Side-chain preferences of a minibinder against a bacterial 3'-5' exonuclease domain-containing protein

The surface covered by the binder on its target, a bacterial 3'-5' exonuclease domain-containing protein, consisted mostly of loops, with contributions from neighbouring helices. It presented several arginines and lysines among small polar residues and hydrophobic side chains. All structures and binding effects described here were computed, and none was measured.

The target had the sequence: MHLPVVIDFETKYTFREFSDPKKLEISVAGAYNYATGELKAFTEDQLPDLFKWLENASCIIGFNIIDFDLPVLQAYYPGDVATFPVFDIMADVKTILGRRLSLDSLVKATLNTQKSGHGLLAVEYFKQGKMEELSAYCKDDVDLTRQLFEYGIDNKEIWYLSPQGKSRLSVSWAKYMKEKDRLDDRSLTLPF

The starting design, a minibinder of 81 residues, had the sequence: QKLTKDELYTIAEDVAYLEQAEKGTGDGAEADDEAEFIIDFLLSLDDDEFRDLQDAIENMTDREIYRHLKSLAEKADEAKQ

The two are predicted to dock like this:
């Protein structure tokens, strides 16, 4: 059974420390597997198990993963991360709206909730050895991303805040939840 | 009504994205870098410093807050050199 996997990774270093994403290093990699219902934070030495999830996934779902998480993962993954079928919510928002928006702005308007902290806080948790807090933060962001994805599927819309108030974005995300059974369906540019 | 650090993180990101879109040039990496610069500054503040910042920005718009935070972050960064 091939269903999506939702990801969100945390790094040991920041882009201000290293401009090359391959130098940032993964502190924890969060993922939710729709095929099993499992939400897990993988440490660096557990990444081979995450690779099995990603290779079996019908689609990798995330927020800004094209420009961040996948480039970071490339330092660890022996294949080419660009060949994974991907749906990036931030990229879709940019296509529809003409600009990027933060995850927190979308989840506040859409779900009436908020992120707990910023990704730079996760770097501090790692440096302080607060791995339980780091793992919990990472899983919360994966779960927020999953909830936003499911809301967009169920309602064909998400929301954001603008100077004119709460504004709607029309989305068409149901196709990314479809199960894929064929080997030649490695990309979501084809139906099913 | 006083803004939290989490609300300031969101302002830093969304205003950076908005200003980049208004310029019509650059990419997401430049806006992310600007936002992270500001957020790193916010993370460096102790409770008293943050409380003083909250008071200083109380009546500012999001754009004014962004520009103010960017100015403060630049001054703090210059002081380290």
């Amino acid at each position: 059974m091939h269903l999506p996997v939702v990801i969100d990774f945390e790094t040991k270093y920041t882009f201000r420390e290293f401009s090359d994403p391959k130098k940032l290093e993964i502190s924890v990699a969060g993922a939710y597997n729709y095929a099993t219902g499992e939400l897990k934070a993988f440490t660096e030495d557990q990444l081979p198990d995450l690779f099995k999830w990603l290779e079996n996934a019908s689609c990798i779902i995330g927020f800004n993963i094209i420009d961040f998480d996948l480039p970071v993962l490339q330092a660890y993954y022996p294949g080419d991360v660009a060949t994974f079928p991907v749906f990036d919510i931030m990229a879709d928002v940019k296509t529809i709206l003409g600009r990027r928006l933060s995850l927190d702005s979308l989840v506040k308007a859409t779900l009436n909730t908020q992120k707990s902290g910023h990704g730079l806080l996760a770097v501090e948790y790692f440096k302080q050895g607060k791995m339980e807090e780091l793992s919990a933060y990472c899983k919360d962001d994966v779960d927020l991303t999953r909830q936003l994805f499911e809301y967009g599927i169920d309602n064909k819309e998400i929301w954001y805040l603008s100077p004119q108030g709460k504004s709607r974005l029309s989305v068409s995300w149901a196709k990314y939840m479809k199960e894929k059974d064929r080997l030649d369906d490695r990309s979501l540019t084809l139906p099913f | 009504q006083k803004l939290t650090k989490d609300e300031l993180y969101t302002i830093a990101e969304d205003v950076a994205y908005l200003e980049q879109a208004e310029k019509g040039t650059g990419d997401g990496a430049e806006a992310d870098d600007e936002a992270e610069f500001i957020i790193d500054f916010l993370l460096s503040l102790d409770d008293d410093e943050f409380r003083d910042l909250q008071d200083a920005i109380e009546n500012m718009t999001d754009r004014e807050i962004y520009r103010h935070l960017k100015s403060l972050a630049e001054k703090a960064d210059e002081a380290k050199q």

In the starting model, helix 1 of the binder lay along target residues Arg99 to Ser105 and reached Met90, Gly117 and His118. Helix 2 faced target Arg16, Arg100, His118 and Leu120. Each mutant was made from the running best, initially the starting design, and compared with it. Substitutions always refer to the binder.

(1) Phe37Met, in helix 2, was predicted to leave binding essentially unchanged. Methionine lay against target Arg16 as phenylalanine had, suggesting that this contact did not require an aromatic ring. Binder Asp77 also gained a salt bridge to that arginine, without evident net benefit, and the starting design was retained.

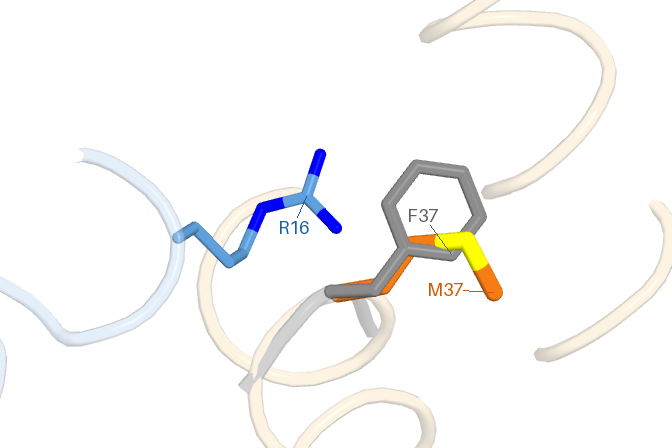
Phe37Met beside target Arg16, with the old side chain in gray, the new one in orange and the target in blue. These views use one predicted model apiece and draw its polar contacts as dashes; the text counts only contacts that most of the models share.

(2) Asp14Gln, in helix 1, was predicted to impair binding severely. The aspartate had formed hydrogen bonds with the backbone and side chain of target Ser102 and with target Ser105, whereas the mutant could not be placed reliably on the target. A longer, neutral side chain probably could not reproduce this network, and the substitution was dropped.

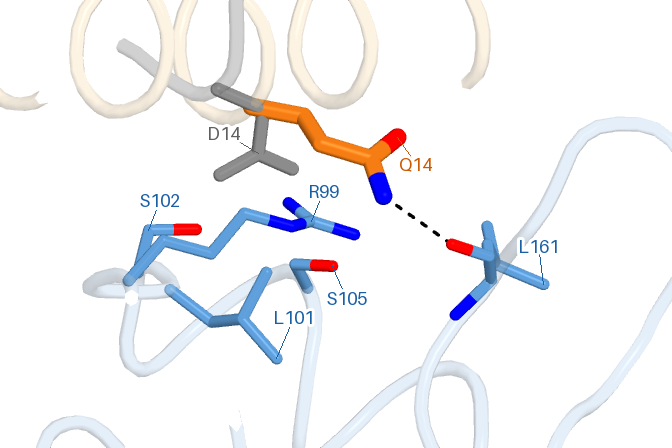
Asp14Gln with target Arg99, Leu101, Ser102, Ser105 and Leu161.

(3) Asp6Gln, early in helix 1, was expected to enhance affinity. Aspartate had only grazed target Lys115 and Gly117, but glutamine settled against both and against target Asp104. Its greater reach, and the removal of a negative charge near that acidic residue, may have outweighed the loss of packing between binder Glu36 and target Arg16. This mutant became the running best.

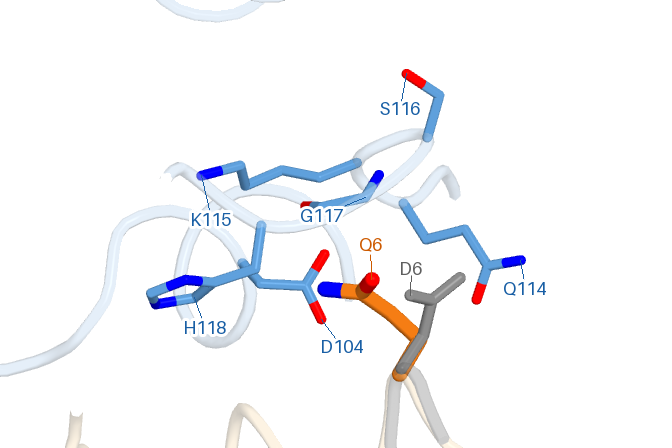
Asp6Gln with target Asp104 and the loop from Gln114 to His118.

(4) Phe37Val was predicted to be harmless, though no improvement. The smaller, branched side chain still met target Arg16, and binder Asp40 and Asp77 gained salt bridges to the same residue. As with methionine, the position appeared tolerant of a different hydrophobic shape. Phenylalanine was kept.

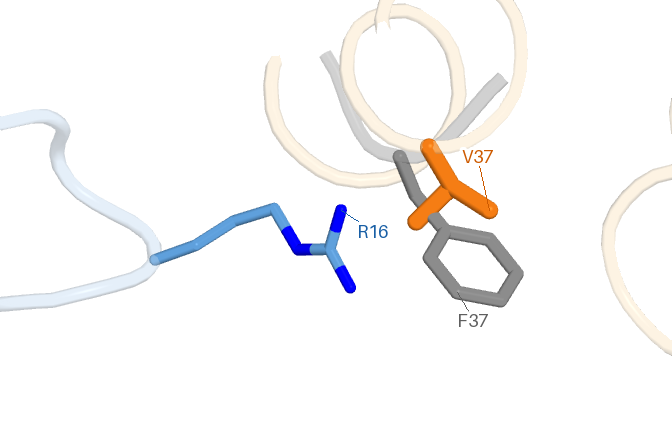
Phe37Val next to target Arg16.

(5) The mutant combining Asp14Pro and Leu18Phe was expected to be a far weaker binder and was set aside. No dependable bound arrangement emerged. Proline removed the carboxylate that had engaged target Ser102 and Ser105 and may have distorted helix 1, while phenylalanine added bulk where leucine had rested on target Arg99. Their contributions could not be separated.

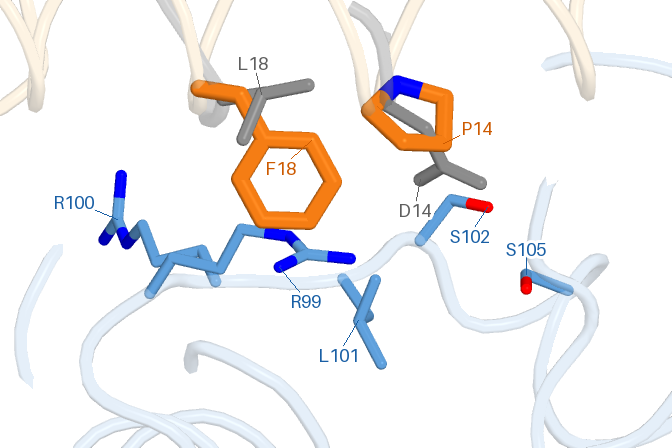
Asp14Pro and Leu18Phe laid onto the earlier design's pose, with target Arg99 to Ser102 and Ser105.

(6) Glu7Trp, in helix 1, was predicted to be very harmful and was not adopted. Glutamate had made only marginal contact with target Lys108, yet the mutant had no convincing placement. So slight a contact did not explain the size of the effect, although lost charge attraction or the bulk of the indole ring may have contributed.

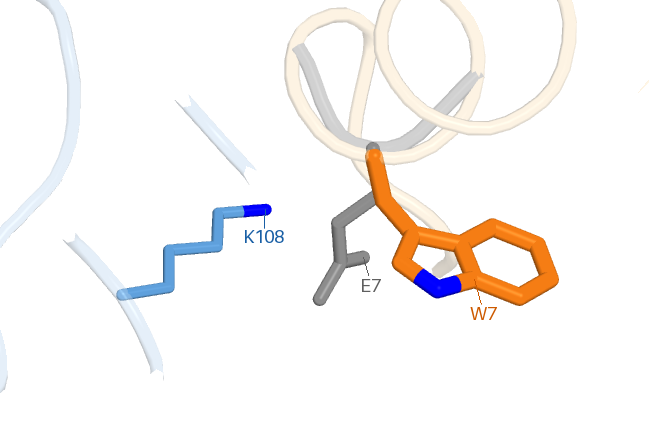
Glu7Trp superimposed on the earlier design's pose, near target Lys108.

(7) Glu36Leu, in helix 2, was expected to have little effect on affinity. Glutamate had touched target Leu120, and leucine preserved that contact while adding one with target Arg16. Extra nonpolar packing may have offset the removal of a negative charge near the arginine. The running best kept its glutamate.

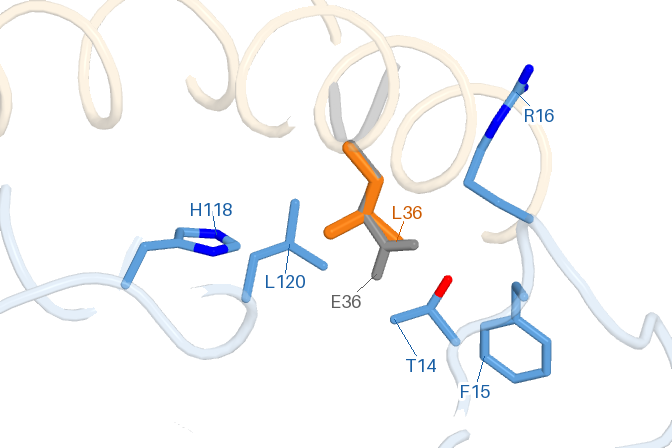
Glu36Leu among target Thr14, Phe15, Arg16, His118 and Leu120.

(8) Asp14Val was expected to reduce affinity sharply. The valine side chain could not replace the hydrogen bonds to target Ser102 and Ser105, and the complex could not be modelled with confidence. Leaving those polar groups without a partner was a likely cause, so the aspartate appeared important even without an accompanying change. Valine was discarded.

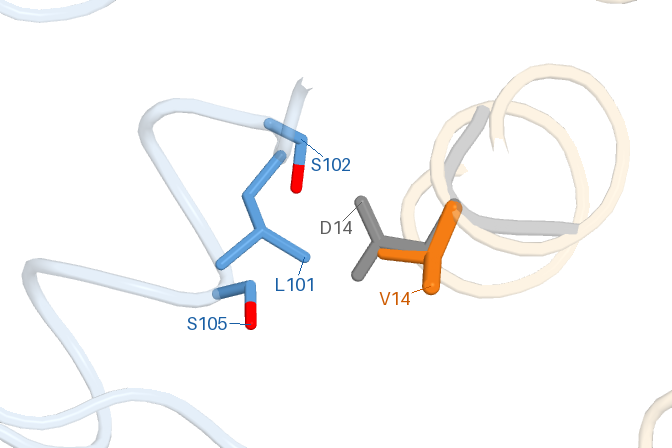
Asp14Val laid onto the earlier design's pose, with target Leu101, Ser102 and Ser105.

(9) Gly28Tyr, in helix 2, was predicted to improve binding. Glycine had scarcely reached target Arg100, whereas tyrosine packed against both Arg100 and Lys94 of the target. The ring probably supplied a broad surface for their long side chains, and replacing glycine may also have steadied the helix. Binder Glu36 regained its contact with target Arg16, and Tyr28 was carried forward with Gln6.

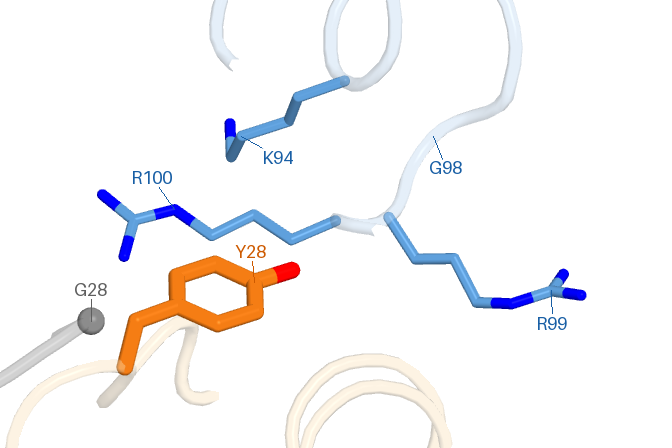
Gly28Tyr with target Lys94, Gly98, Arg99 and Arg100.

(10) Gly26Asp, in the loop preceding helix 2, was predicted to be helpful. Glycine had made no persistent contact, and aspartate only brushed target Lys94, while binder Leu43 gained packing against target Leu121. These small changes did not fully explain the result, but attraction to the basic surface or reduced loop flexibility were plausible reasons. Asp26 joined the running best.

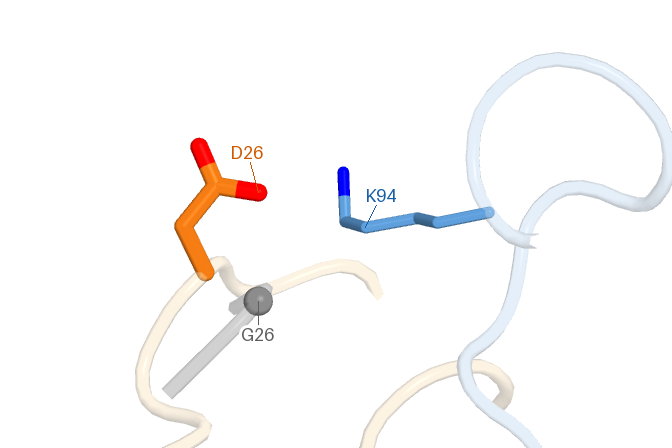
Gly26Asp near target Lys94.

(11) With Ile39Val, in helix 2, binding was predicted to stay about the same. Both side chains rested against target His118 and Leu120, so the additional carbon of isoleucine apparently mattered little. The substitution was not carried forward.

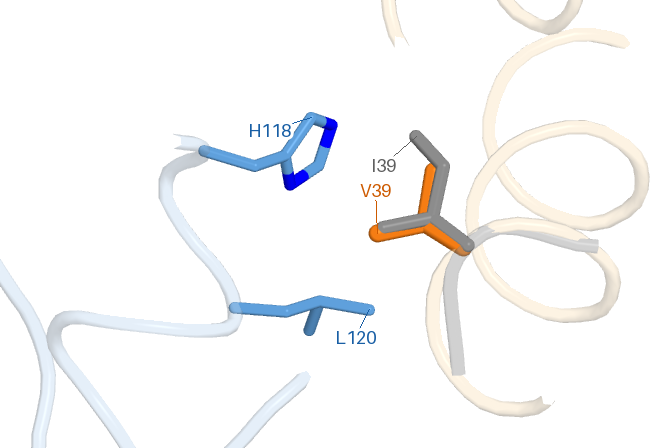
Ile39Val beside target His118 and Leu120.

(12) Together, Thr10Lys and Asp14Tyr were predicted to impair binding greatly. Threonine had formed a hydrogen bond with target Asp104 and touched target Ser105, beside the serine contacts of binder Asp14. The mutant yielded no reliable complex, perhaps because larger side chains could not fit this closely matched polar patch. Neither substitution could be blamed individually, and both were dropped.

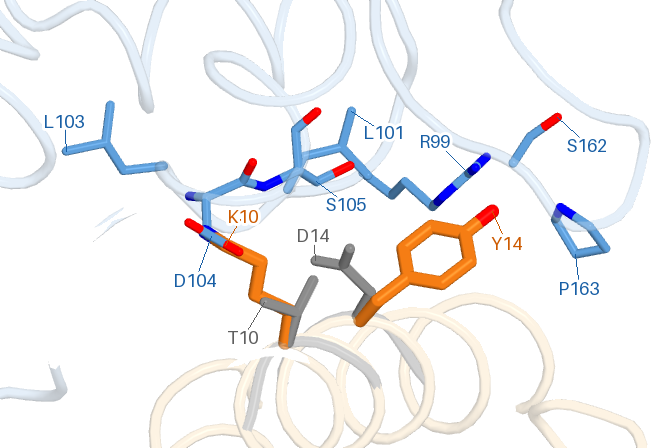
Thr10Lys and Asp14Tyr laid onto the earlier design's pose, with target residues including Arg99, Leu101, Asp104 and Ser105.

(13) The mutant carrying Asp32Met and Asp40Glu, both in helix 2, was expected to be a stronger binder. Position 32 exchanged a salt bridge with target Arg100 for packing against target Phe15. Position 40, previously at the fringe of target Leu120, now formed a salt bridge with target Arg16. Binder Asp26 took over the pairing with target Arg100 and lay against target Lys94, while binder Tyr28 left that lysine and met target Phe15. Binder Asp33 lost a backbone hydrogen bond to target Arg16. The pair seemed to add hydrophobic contact while keeping both arginines paired with acids, although neither substitution could be credited alone. Both entered the running best.

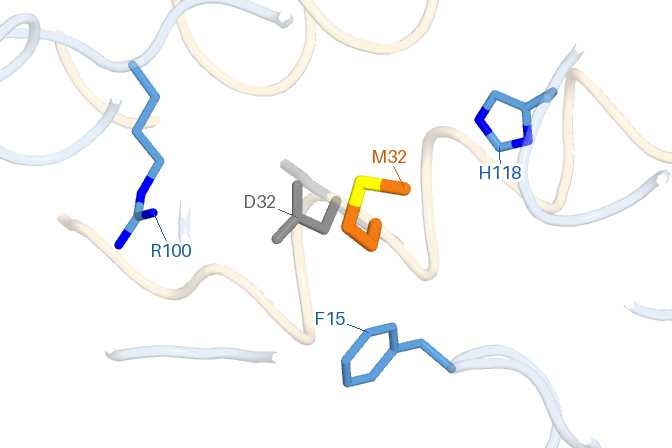
Asp32Met with target Phe15, Arg100 and His118.

(14) Asp14Asn was expected to reduce affinity. Asparagine kept the hydrogen bond to the backbone of target Ser102 and touched target Leu101, but lost the bond to the serine side chain. Binder Gln6 also lost a hydrogen bond to the backbone of target Gly117. The penalty was milder than for other replacements here, suggesting that aspartate's size preserved part of the interaction and its carboxylate was needed for the rest. Aspartate was retained.

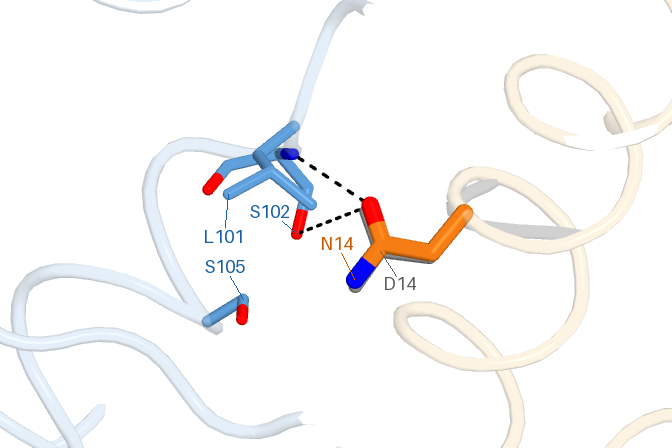
Asp14Asn with target Leu101, Ser102 and Ser105.

(15) Tyr9Leu combined with Asp14Thr was predicted to be highly harmful, and the running best stood. Tyrosine had lain against target His118 and aspartate had bonded to target Ser102, but the mutant's position on the target was uncertain. Loss of the carboxylate would fit the other results at position 14, although removal of the aromatic ring may have added to the damage.

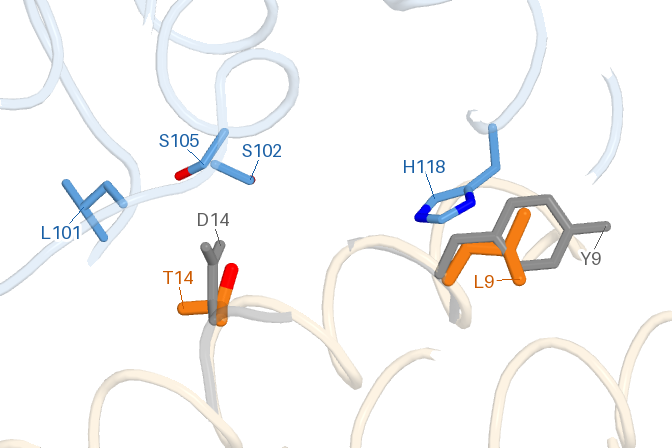
Tyr9Leu and Asp14Thr superimposed on the earlier design's pose, with target Leu101, Ser102, Ser105 and His118.

(16) Glu36Lys was expected to give a much weaker binder and was rejected. In the running best, glutamate formed hydrogen bonds to the backbone of target Phe15 and Arg16 and packed against target Arg16 and Leu120. Lysine kept only the leucine contact. Binder Tyr28 and Ala29 also parted from target Phe68 and Phe15, respectively, and binder Gln6 lost its hydrogen bond to target Gly117. Since neutral leucine had been tolerated, albeit in an earlier background, a positive charge beside the arginine was the likeliest cause.

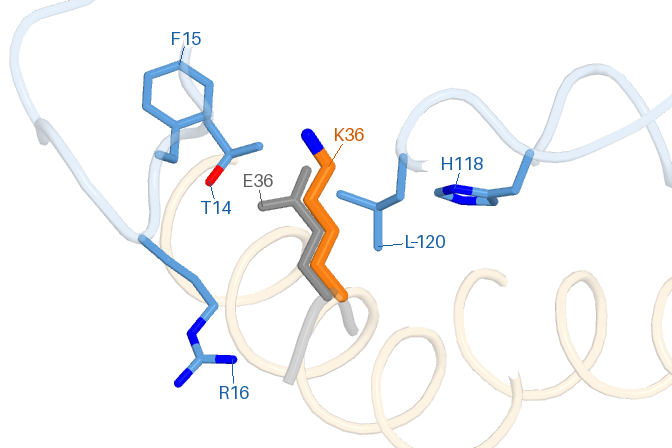
Glu36Lys among target Thr14, Phe15, Arg16, His118 and Leu120.

The best design overall was mutant 13, which carried Asp6Gln, Gly26Asp, Gly28Tyr, Asp32Met and Asp40Glu. It was predicted to bind far better than the starting design, and its interface was modelled with confidence.

Its sequence was: QKLTKQELYTIAEDVAYLEQAEKGTDDYAEAMDEAEFIIEFLLSLDDDEFRDLQDAIENMTDREIYRHLKSLAEKADEAKQ

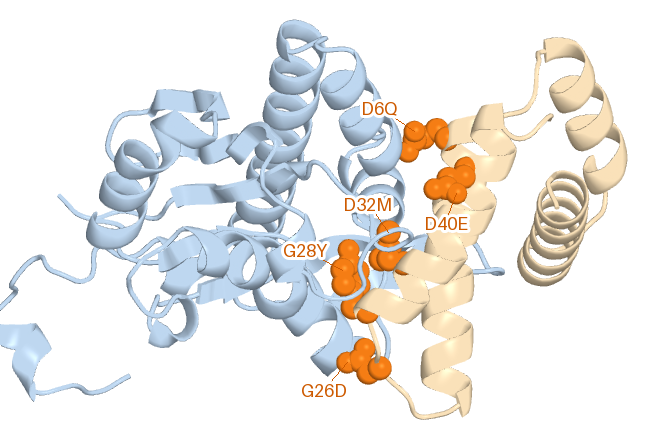
The whole final complex, with the target in pale blue, the binder in pale orange and the side chains that differ from the start as orange spheres.

On helix 1, the predictions favored a precise polar fit, above all aspartate at position 14 against target Ser102. Glutamine suited position 6, where it reached target Lys115 and Gly117, and binder Glu7 paired with target Lys108 in the final model. Binder Thr10 and Glu13 supplied hydrogen bonds and Tyr9, Tyr17 and Leu18 supplied packing, although none of these was varied alone.

On helix 2 and the preceding loop, the predictions favored acidic residues facing the target's basic groups, with hydrophobic packing between them. Binder Asp26 met target Lys94 and Arg100, while binder Asp33, Glu36 and Glu40 surrounded target Arg16. Binder Tyr28 and Met32 covered target Phe15, and the tyrosine also reached target Asn64, Phe68 and Arg100. The support for Met32 and Glu40 applied only to the pair. Positions 37 and 39 accepted the other hydrophobic residues tried, and position 36 accepted leucine. The predictions argued against replacing Asp14, even with asparagine, against tryptophan at position 7, and against a positive charge at position 36.